User: The target is a FliG C-terminal domain-containing protein from Paracoccaceae.

Target sequence: MSAQDESFADGVRKAIFTFAHIHERLNPRDVPKVLREVPQNDLVTALAAALPVPDSDEGRSAEFLLANMSQRMAATLRDEVETRGKVKMKDAESAMAAVVASLRDLVDAGEISLVTDDDEE

Starting nanobody, numbered sequentially along its chain: EVQLQASGGGLVQPGGSLRLSCAASGIDVSDYVMSWYRQAPGKQREVVATIIFRDITTYQDSVEGRFTISRDMAKNTVYLQMNSLKPEDTAVYFCNAEDYIPGGEEYWGQGTQVTVSS

Predicted starting complex, target first:
Amino acid sequence: MSAQDESFADGVRKAIFTFAHIHERLNPRDVPKVLREVPQNDLVTALAAALPVPDSDEGRSAEFLLANMSQRMAATLRDEVETRGKVKMKDAESAMAAVVASLRDLVDAGEISLVTDDDEE
Amino acid sequence: EVQLQASGGGLVQPGGSLRLSCAASGIDVSDYVMSWYRQAPGKQREVVATIIFRDITTYQDSVEGRFTISRDMAKNTVYLQMNSLKPEDTAVYFCNAEDYIPGGEEYWGQGTQVTVSS
């Protein structure tokens, strides 16, 4: 029971993947693949919600994504985010979920692999 | 071979309009970050407008509201509509295609001269 409970909890923790986990779990070289699959409006909305909170894991994930694309693209997205302004919490949650869904589709297709503690060697 | 063919430049009076075209071959403009740059005599080349994805755009402050970047996926062409032209817009204009990847592929078209003079 105790060992089974610990294994179940570990499995759930590794299976849970949210926007906040991107900066730790997504390989930098795979960012362009994700960008090609993400709906553009959801990407902009997620960034608009996350960038104002740089000390959060969501903010770190937003900066991570922007750091792993071309400078011209990152500059264009930052400008669009500024134009977008404040986003409603419901829209932010939906957009972040859509970004994660695109990323999960790539994982399920075998096109990318998420980083885990075991993979850090 | 990737080619970006810029055209549509010319001589125009202040307040006039021009439409630049950048016809691409060897790449699909929808897969690239597409930009217009310009270079005036004795100045560094500077970005004027960029379009990513379908219709997310950004502009240099000095041209915002006067210039519009767009693309036609069926013609594989990027446009720069330039309205309310000013003498300071005089430059050679260049089309640029850049990959999404940091340090990725980048292509430049030949320049097309725009001259705004009374």

Every structure and binding outcome here is computed, and none is measured.

In the first round, does the binder gain or lose affinity with p.Ile52Gln and p.Pro102Leu?

Reply: It loses a great deal of predicted affinity. In the starting binder, CDR2's Ile52 rests against the target's helical Met73, Thr76 and Leu77, while CDR3's Pro102 meets target Asn68 and Met69. The variant cannot be placed reliably. A polar glutamine may suit that greasy helical patch poorly, but either substitution could be responsible.

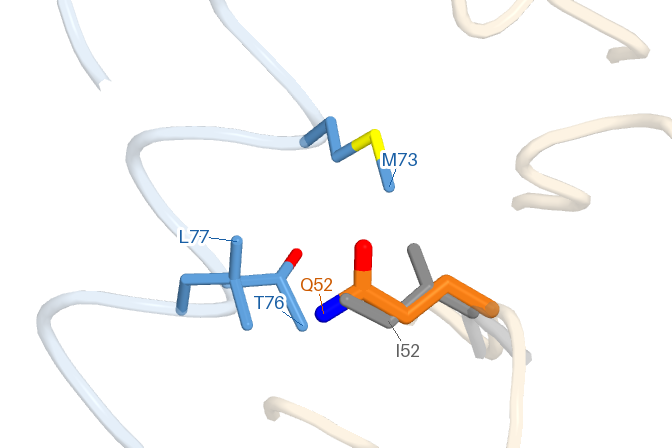
p.Ile52Gln overlaid on the earlier pose, with the old side chain gray, the new one orange, and target Met73, Thr76 and Leu77 blue. Here and below, any dashes link polar atoms that lie close in one sampled model; the text goes by what most predictions agree on, which may be fewer bonds.

User: If we swap in p.Thr50Ala and p.Tyr100Leu, does the binder hold on any differently?

Reply: Yes, its predicted hold is far weaker. Binder Thr50 normally hydrogen-bonds to target Arg72, and Tyr100 lies against target Arg36 and Met73 while pairing backbones with Ser70. No dependable pose emerges for the variant. Losing the threonine hydroxyl, the aromatic ring or both could explain this.

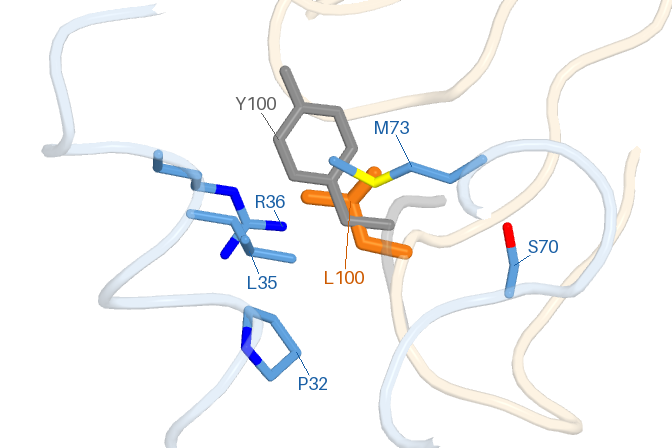
p.Tyr100Leu beside target Pro32, Leu35, Arg36, Ser70 and Met73.

User: Do p.Asp31Arg and p.Thr58Met weaken the interaction?

Reply: No, the modelled interaction tightens, and this becomes the working design. In CDR1, Asp31 has no stable partner, whereas Arg31 touches target Arg36 despite their like charges. In CDR2, Met58 gives up threonine's hydrogen bond to target Asp79 but reaches Ala75 as well as Thr76 and Asp79. Binder Tyr100 also picks up target Leu35, while Thr50 loses its bond to target Arg72. Broader packing may outweigh the lost bonds, though neither substitution can take sole credit.

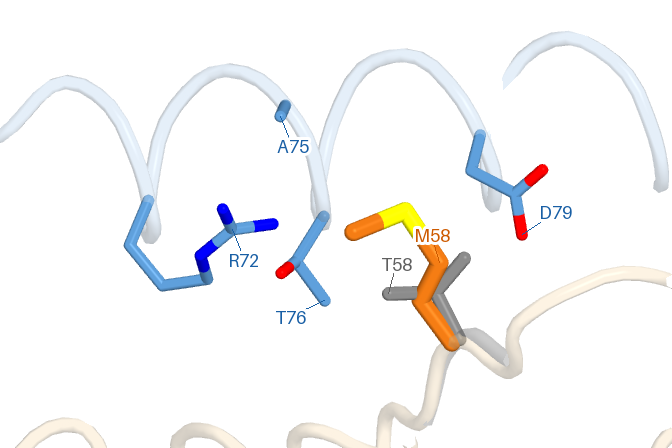
p.Thr58Met beside target Arg72, Ala75, Thr76 and Asp79.

User: If we make p.Phe53Leu, do we lose affinity?

Reply: No, we gain predicted affinity, and Leu53 is carried forward. This CDR2 residue keeps phenylalanine's contacts with target Gln40 and Met73 but lets go of Leu43. Binder Asp55 adds a backbone hydrogen bond to target Gln40, while Arg31 slips off target Arg36. A smaller hydrophobic side chain may let the loop settle more comfortably.

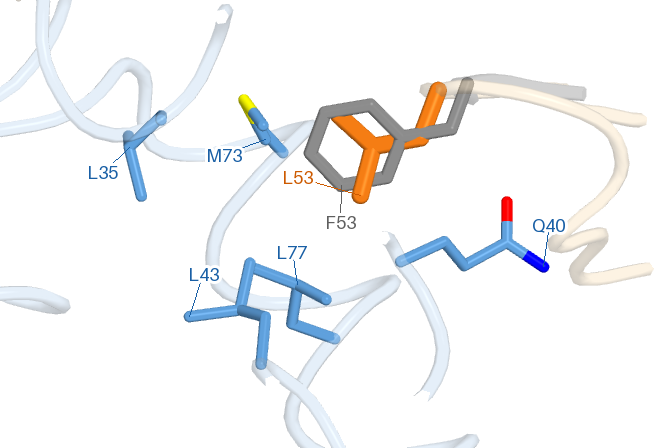
p.Phe53Leu among target Leu35, Gln40, Leu43, Met73 and Leu77.

User: Do p.Val33Leu and p.Thr57Phe make this binder stickier?

Reply: No, it is predicted to be far less sticky. CDR1's Val33 sits against target Arg72 and Met73, and CDR2's Thr57 only grazes target Thr76 and Asp79. Both replacements are larger, so crowding is plausible, but there is no trustworthy pose to show it.

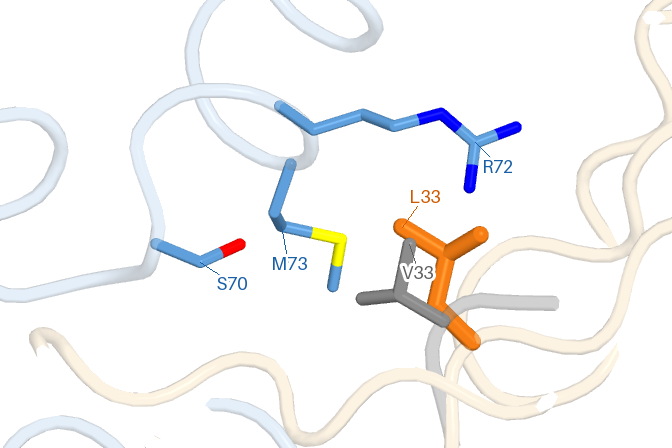
p.Val33Leu beside target Ser70, Arg72 and Met73.

User: Rate p.Arg54Glu as positive, negative or null for affinity.

Reply: Null, most likely, by the predictions, so the working design keeps Arg54. Either residue hydrogen-bonds to target Gln40 through the backbone, which may be why this CDR2 position tolerates a charge reversal. Binder Thr50 gains contact with target Thr76, to no evident benefit.

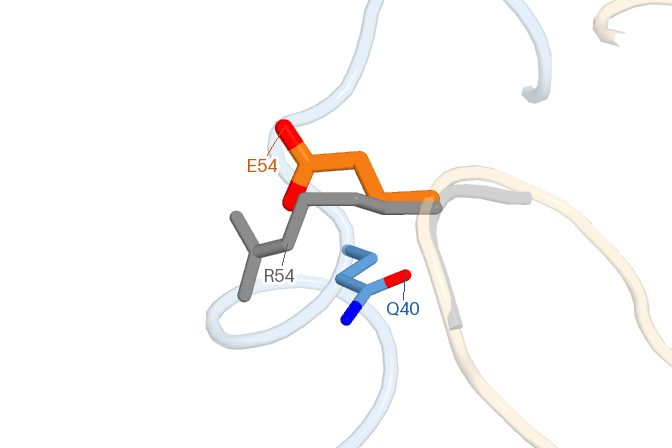
p.Arg54Glu beside target Gln40.

User: Explain whether p.Ile101Gly with p.Gly103Asn gains or loses affinity against the working design.

Reply: It gains computed affinity, and both CDR3 substitutions are kept. Ile101 leans on target Pro32, whereas Gly101 merely brushes Pro32, Met69 and Ser70. Binder position 103 has no lasting contact before or after. The contacts do not explain the gain, though moving a glycine could change which shapes the loop can adopt.

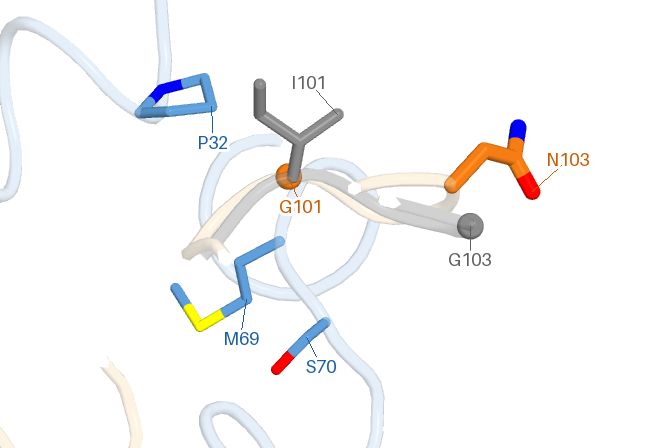
p.Ile101Gly and p.Gly103Asn with target Pro32, Met69 and Ser70.

User: With p.Arg31His and p.Pro102Ile swapped in, does the binder hold on differently?

Reply: Not really; the predicted hold is about the same, and neither is adopted. In the working design, Arg31 lies against target Arg36 and makes a backbone hydrogen bond to it. His31 hardly reaches that residue, perhaps trading contact for less charge repulsion. Ile102, nonpolar like proline, preserves the contacts with target Asn68 and Met69.

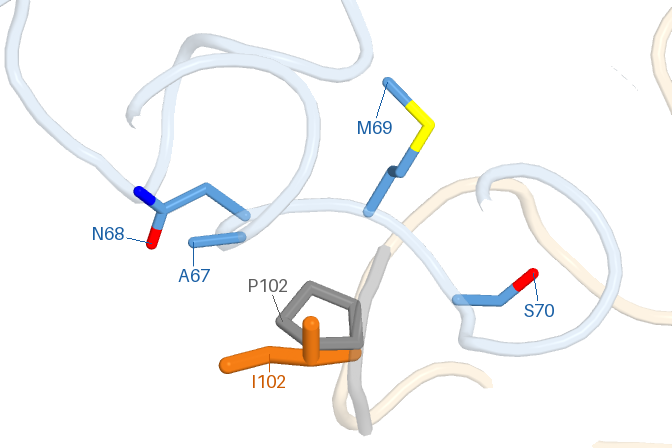
p.Pro102Ile beside target Ala67, Asn68, Met69 and Ser70.

User: Do p.Arg54Leu and p.Tyr100Arg weaken the interaction?

Reply: Yes, the predicted interaction weakens sharply. Leu54 retains the backbone bond to target Gln40. Tyr100 by now spans target Pro32, Leu35, Arg36 and Met73, but Arg100 keeps only Met73 and the backbone pairing with Ser70. Binder Thr50's bond to target Arg72, present again in the working design, also disappears. A positive charge near target Arg36 may be a poor substitute for the ring, although Leu54 could contribute.

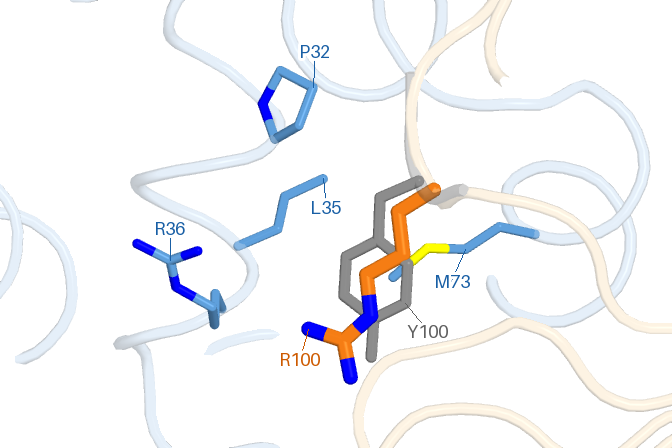
p.Tyr100Arg among target Pro32, Leu35, Arg36 and Met73.

User: If we make p.Val33Trp, do we lose affinity?

Reply: Yes, expected affinity falls steeply, and the binder finds no convincing pose. Valine's place against target Arg72 and Met73 probably has no room for an indole ring. That also fits the earlier loss in the round containing Leu33.

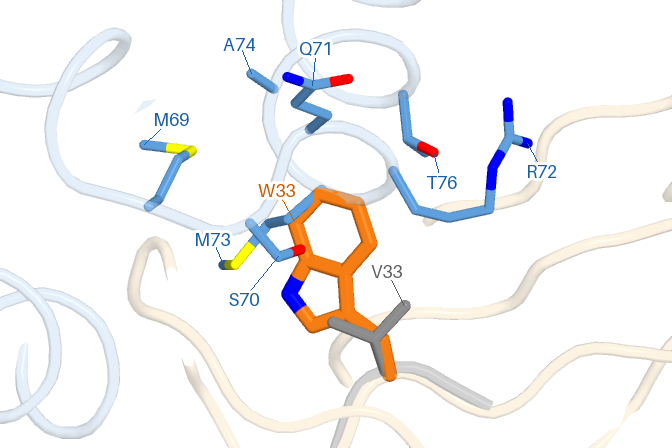
p.Val33Trp overlaid on the earlier pose, near target residues including Ser70, Arg72 and Met73.

User: Is the binder stickier with p.Ser35Gln and p.Ile56Val?

Reply: No, it is modelled as less sticky. Binder Ser35 scarcely meets target Arg72, while Gln35 presses against it and forms a hydrogen bond. Val56 keeps isoleucine's contacts with target Gln40 and Glu80. Elsewhere in the binder, Thr50 trades its bond to target Arg72 for contact with Thr76, Glu98 bonds to target Ser70, and Tyr100 leaves target Pro32. Glutamine may compete with Thr50, or the shorter valine may fill its space less well.

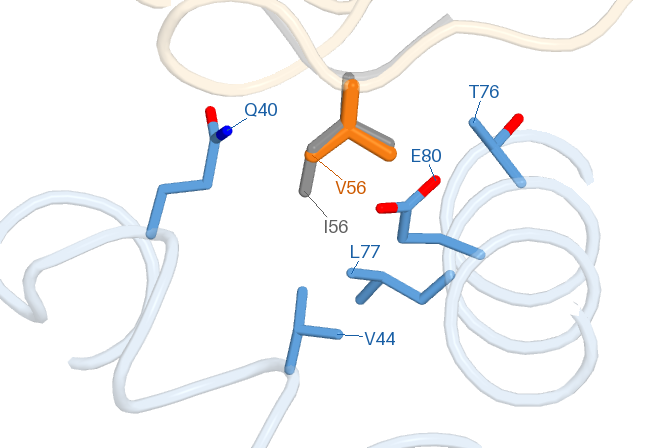
p.Ile56Val among target Gln40, Val44, Thr76, Leu77 and Glu80.

User: Rate p.Glu98Asn with p.Tyr100Val as positive, negative or null.

Reply: Negative, most likely, with a large predicted drop. Glu98 rests on target Ser70, whereas Asn98 only skims Ser70 and Arg72. Val100 keeps target Pro32, Met73 and the Ser70 backbone bond but loses Leu35 and Arg36. Binder Thr50's bond to target Arg72 goes too. Valine seems too small to cover tyrosine's patch, though the two substitutions cannot be separated.

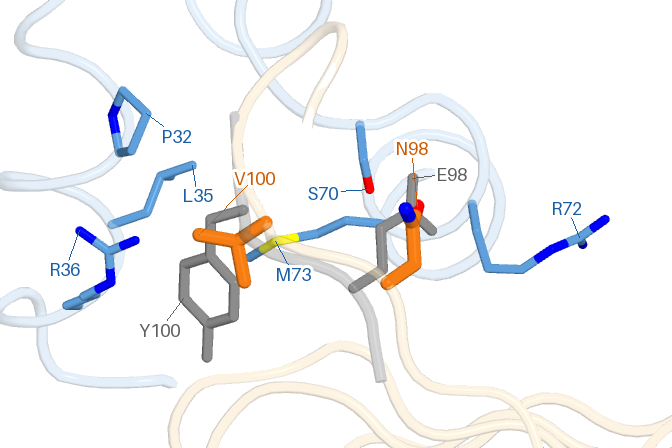
p.Tyr100Val and p.Glu98Asn with target Pro32, Leu35, Arg36, Ser70, Arg72 and Met73.

User: Explain whether p.Arg54Tyr gains or loses affinity.

Reply: It loses predicted affinity by a wide margin. Tyr54 keeps the backbone bond to target Gln40 and adds packing against it, but binder Asp55 loses its own backbone bond there. Since glutamate is tolerated, losing the positive charge is an unlikely cause. The bulky ring may disturb how CDR2 sits around that glutamine.

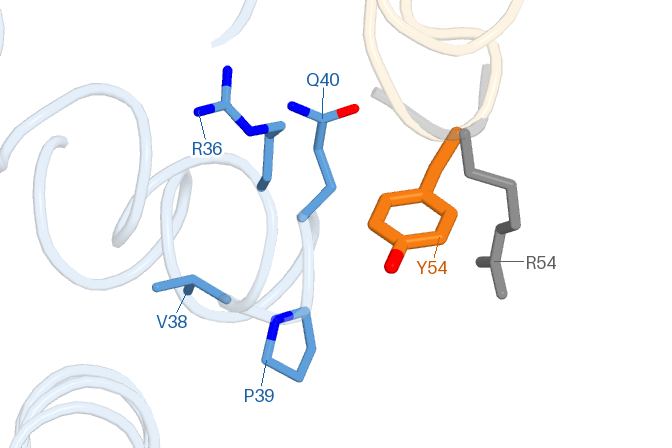
p.Arg54Tyr beside target Arg36, Val38, Pro39 and Gln40.

User: If we swap in p.Leu53Asn and p.Ile56Asn, does the hold change?

Reply: Yes, the binder is predicted to lose much of its hold, with no reliable pose. Leu53 normally touches target Gln40 and Met73, and Ile56 touches target Gln40 and Glu80. Even polar residues offer nonpolar stems to pack against, and short amides, which are costly to pull out of water, probably suit that job poorly.

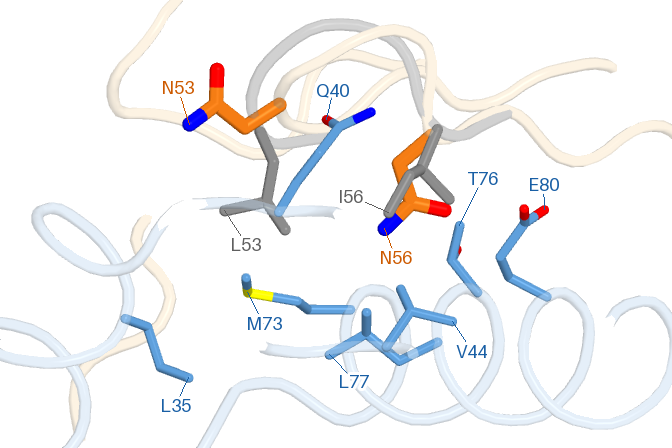
p.Ile56Asn and p.Leu53Asn overlaid on the earlier pose, near target residues including Gln40, Met73 and Glu80.

User: Does p.Pro102Phe weaken the interaction?

Reply: No, the computed interaction is essentially unaffected, and Pro102 stays. Phenylalanine exchanges proline's packing against target Asn68 and Met69 for glancing contacts from Ala67 to Ser70. This suggests that the position contributes little specific fit.

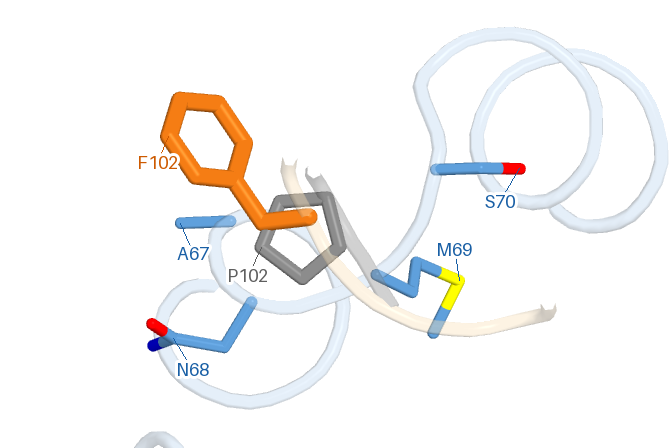
p.Pro102Phe beside target Ala67, Asn68, Met69 and Ser70.

User: If we make p.Arg31Asp and p.Arg54Gly, do we lose affinity?

Reply: Yes, predicted affinity falls. Asp31 fails to engage target Arg36 despite its opposite charge, and Gly54 loses the backbone bond to target Gln40, as does binder Asp55. Binder Leu53 leaves target Met73, and Thr50 loses its bond to target Arg72. A new backbone bond from Gly101 to target Ser70 does not compensate. Glycine may loosen CDR2, but losing Arg31's reach could matter too.

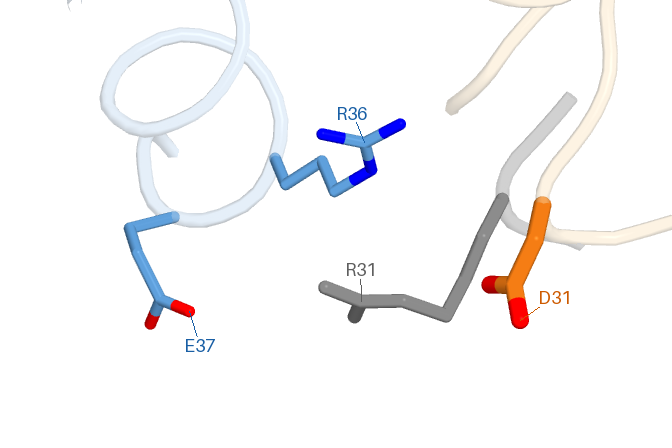
p.Arg31Asp beside target Arg36 and Glu37.

User: Do p.Leu53Trp and p.Arg54Thr make the binder stickier?

Reply: No, far less sticky in the predictions. Trp53 keeps target Gln40 and Met73, adds Leu43 and Leu77, and hydrogen-bonds to the backbone of Leu35. Thr54 bonds to target Gln40 in place of the old backbone bond, but binder Asp55 loses both its bonds to that residue and Ile56 pulls away from it. The large ring may win its contacts by displacing the rest of CDR2, though threonine could share the blame.

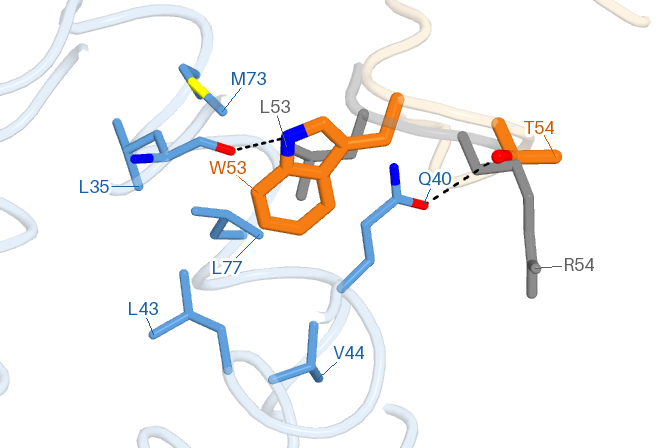
p.Leu53Trp and p.Arg54Thr with target Leu35, Gln40, Leu43, Val44, Met73 and Leu77.

User: Which design comes out best overall?

Reply: The working design carrying p.Asp31Arg, p.Phe53Leu, p.Thr58Met, p.Ile101Gly and p.Gly103Asn. It is predicted to bind far better than the start, with a confidently modelled interface.

Final sequence: EVQLQASGGGLVQPGGSLRLSCAASGIDVSRYVMSWYRQAPGKQREVVATIILRDITMYQDSVEGRFTISRDMAKNTVYLQMNSLKPEDTAVYFCNAEDYGPNGEEYWGQGTQVTVSS

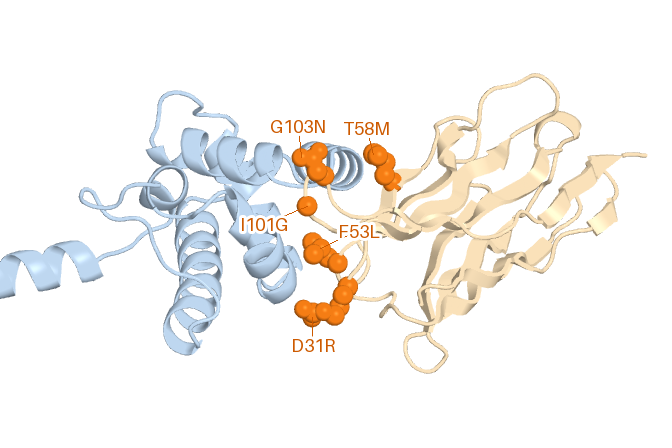
The whole final complex, with the target pale blue, the binder pale orange and side chains that differ from the start as orange spheres.

User: What does this target want from a binder?

Reply: The predictions favor modestly sized hydrophobic residues around target Met73 and Gln40: binder Val33, Ile52, Leu53 and Ile56. They also favor hydrogen bonds from binder positions 54 and 55 to target Gln40, and Tyr100's broad ring across target Pro32, Leu35, Arg36 and Met73, with its backbone paired to Ser70. Binder Val47 and Thr50 meet target Arg72, and Asp99, never varied, forms a salt bridge with target Arg36.

Long side chains at binder positions 31 and 58 are favored as a pair, as are Gly101 and Asn103. Position 102 is permissive, and 54 accepts either charge. The predictions argue against bulk at 33 and tyrosine at 54. Less certainly, because the evidence comes from paired substitutions, they disfavor polar residues at 52, 53 and 56, tryptophan at 53, and replacing Tyr100.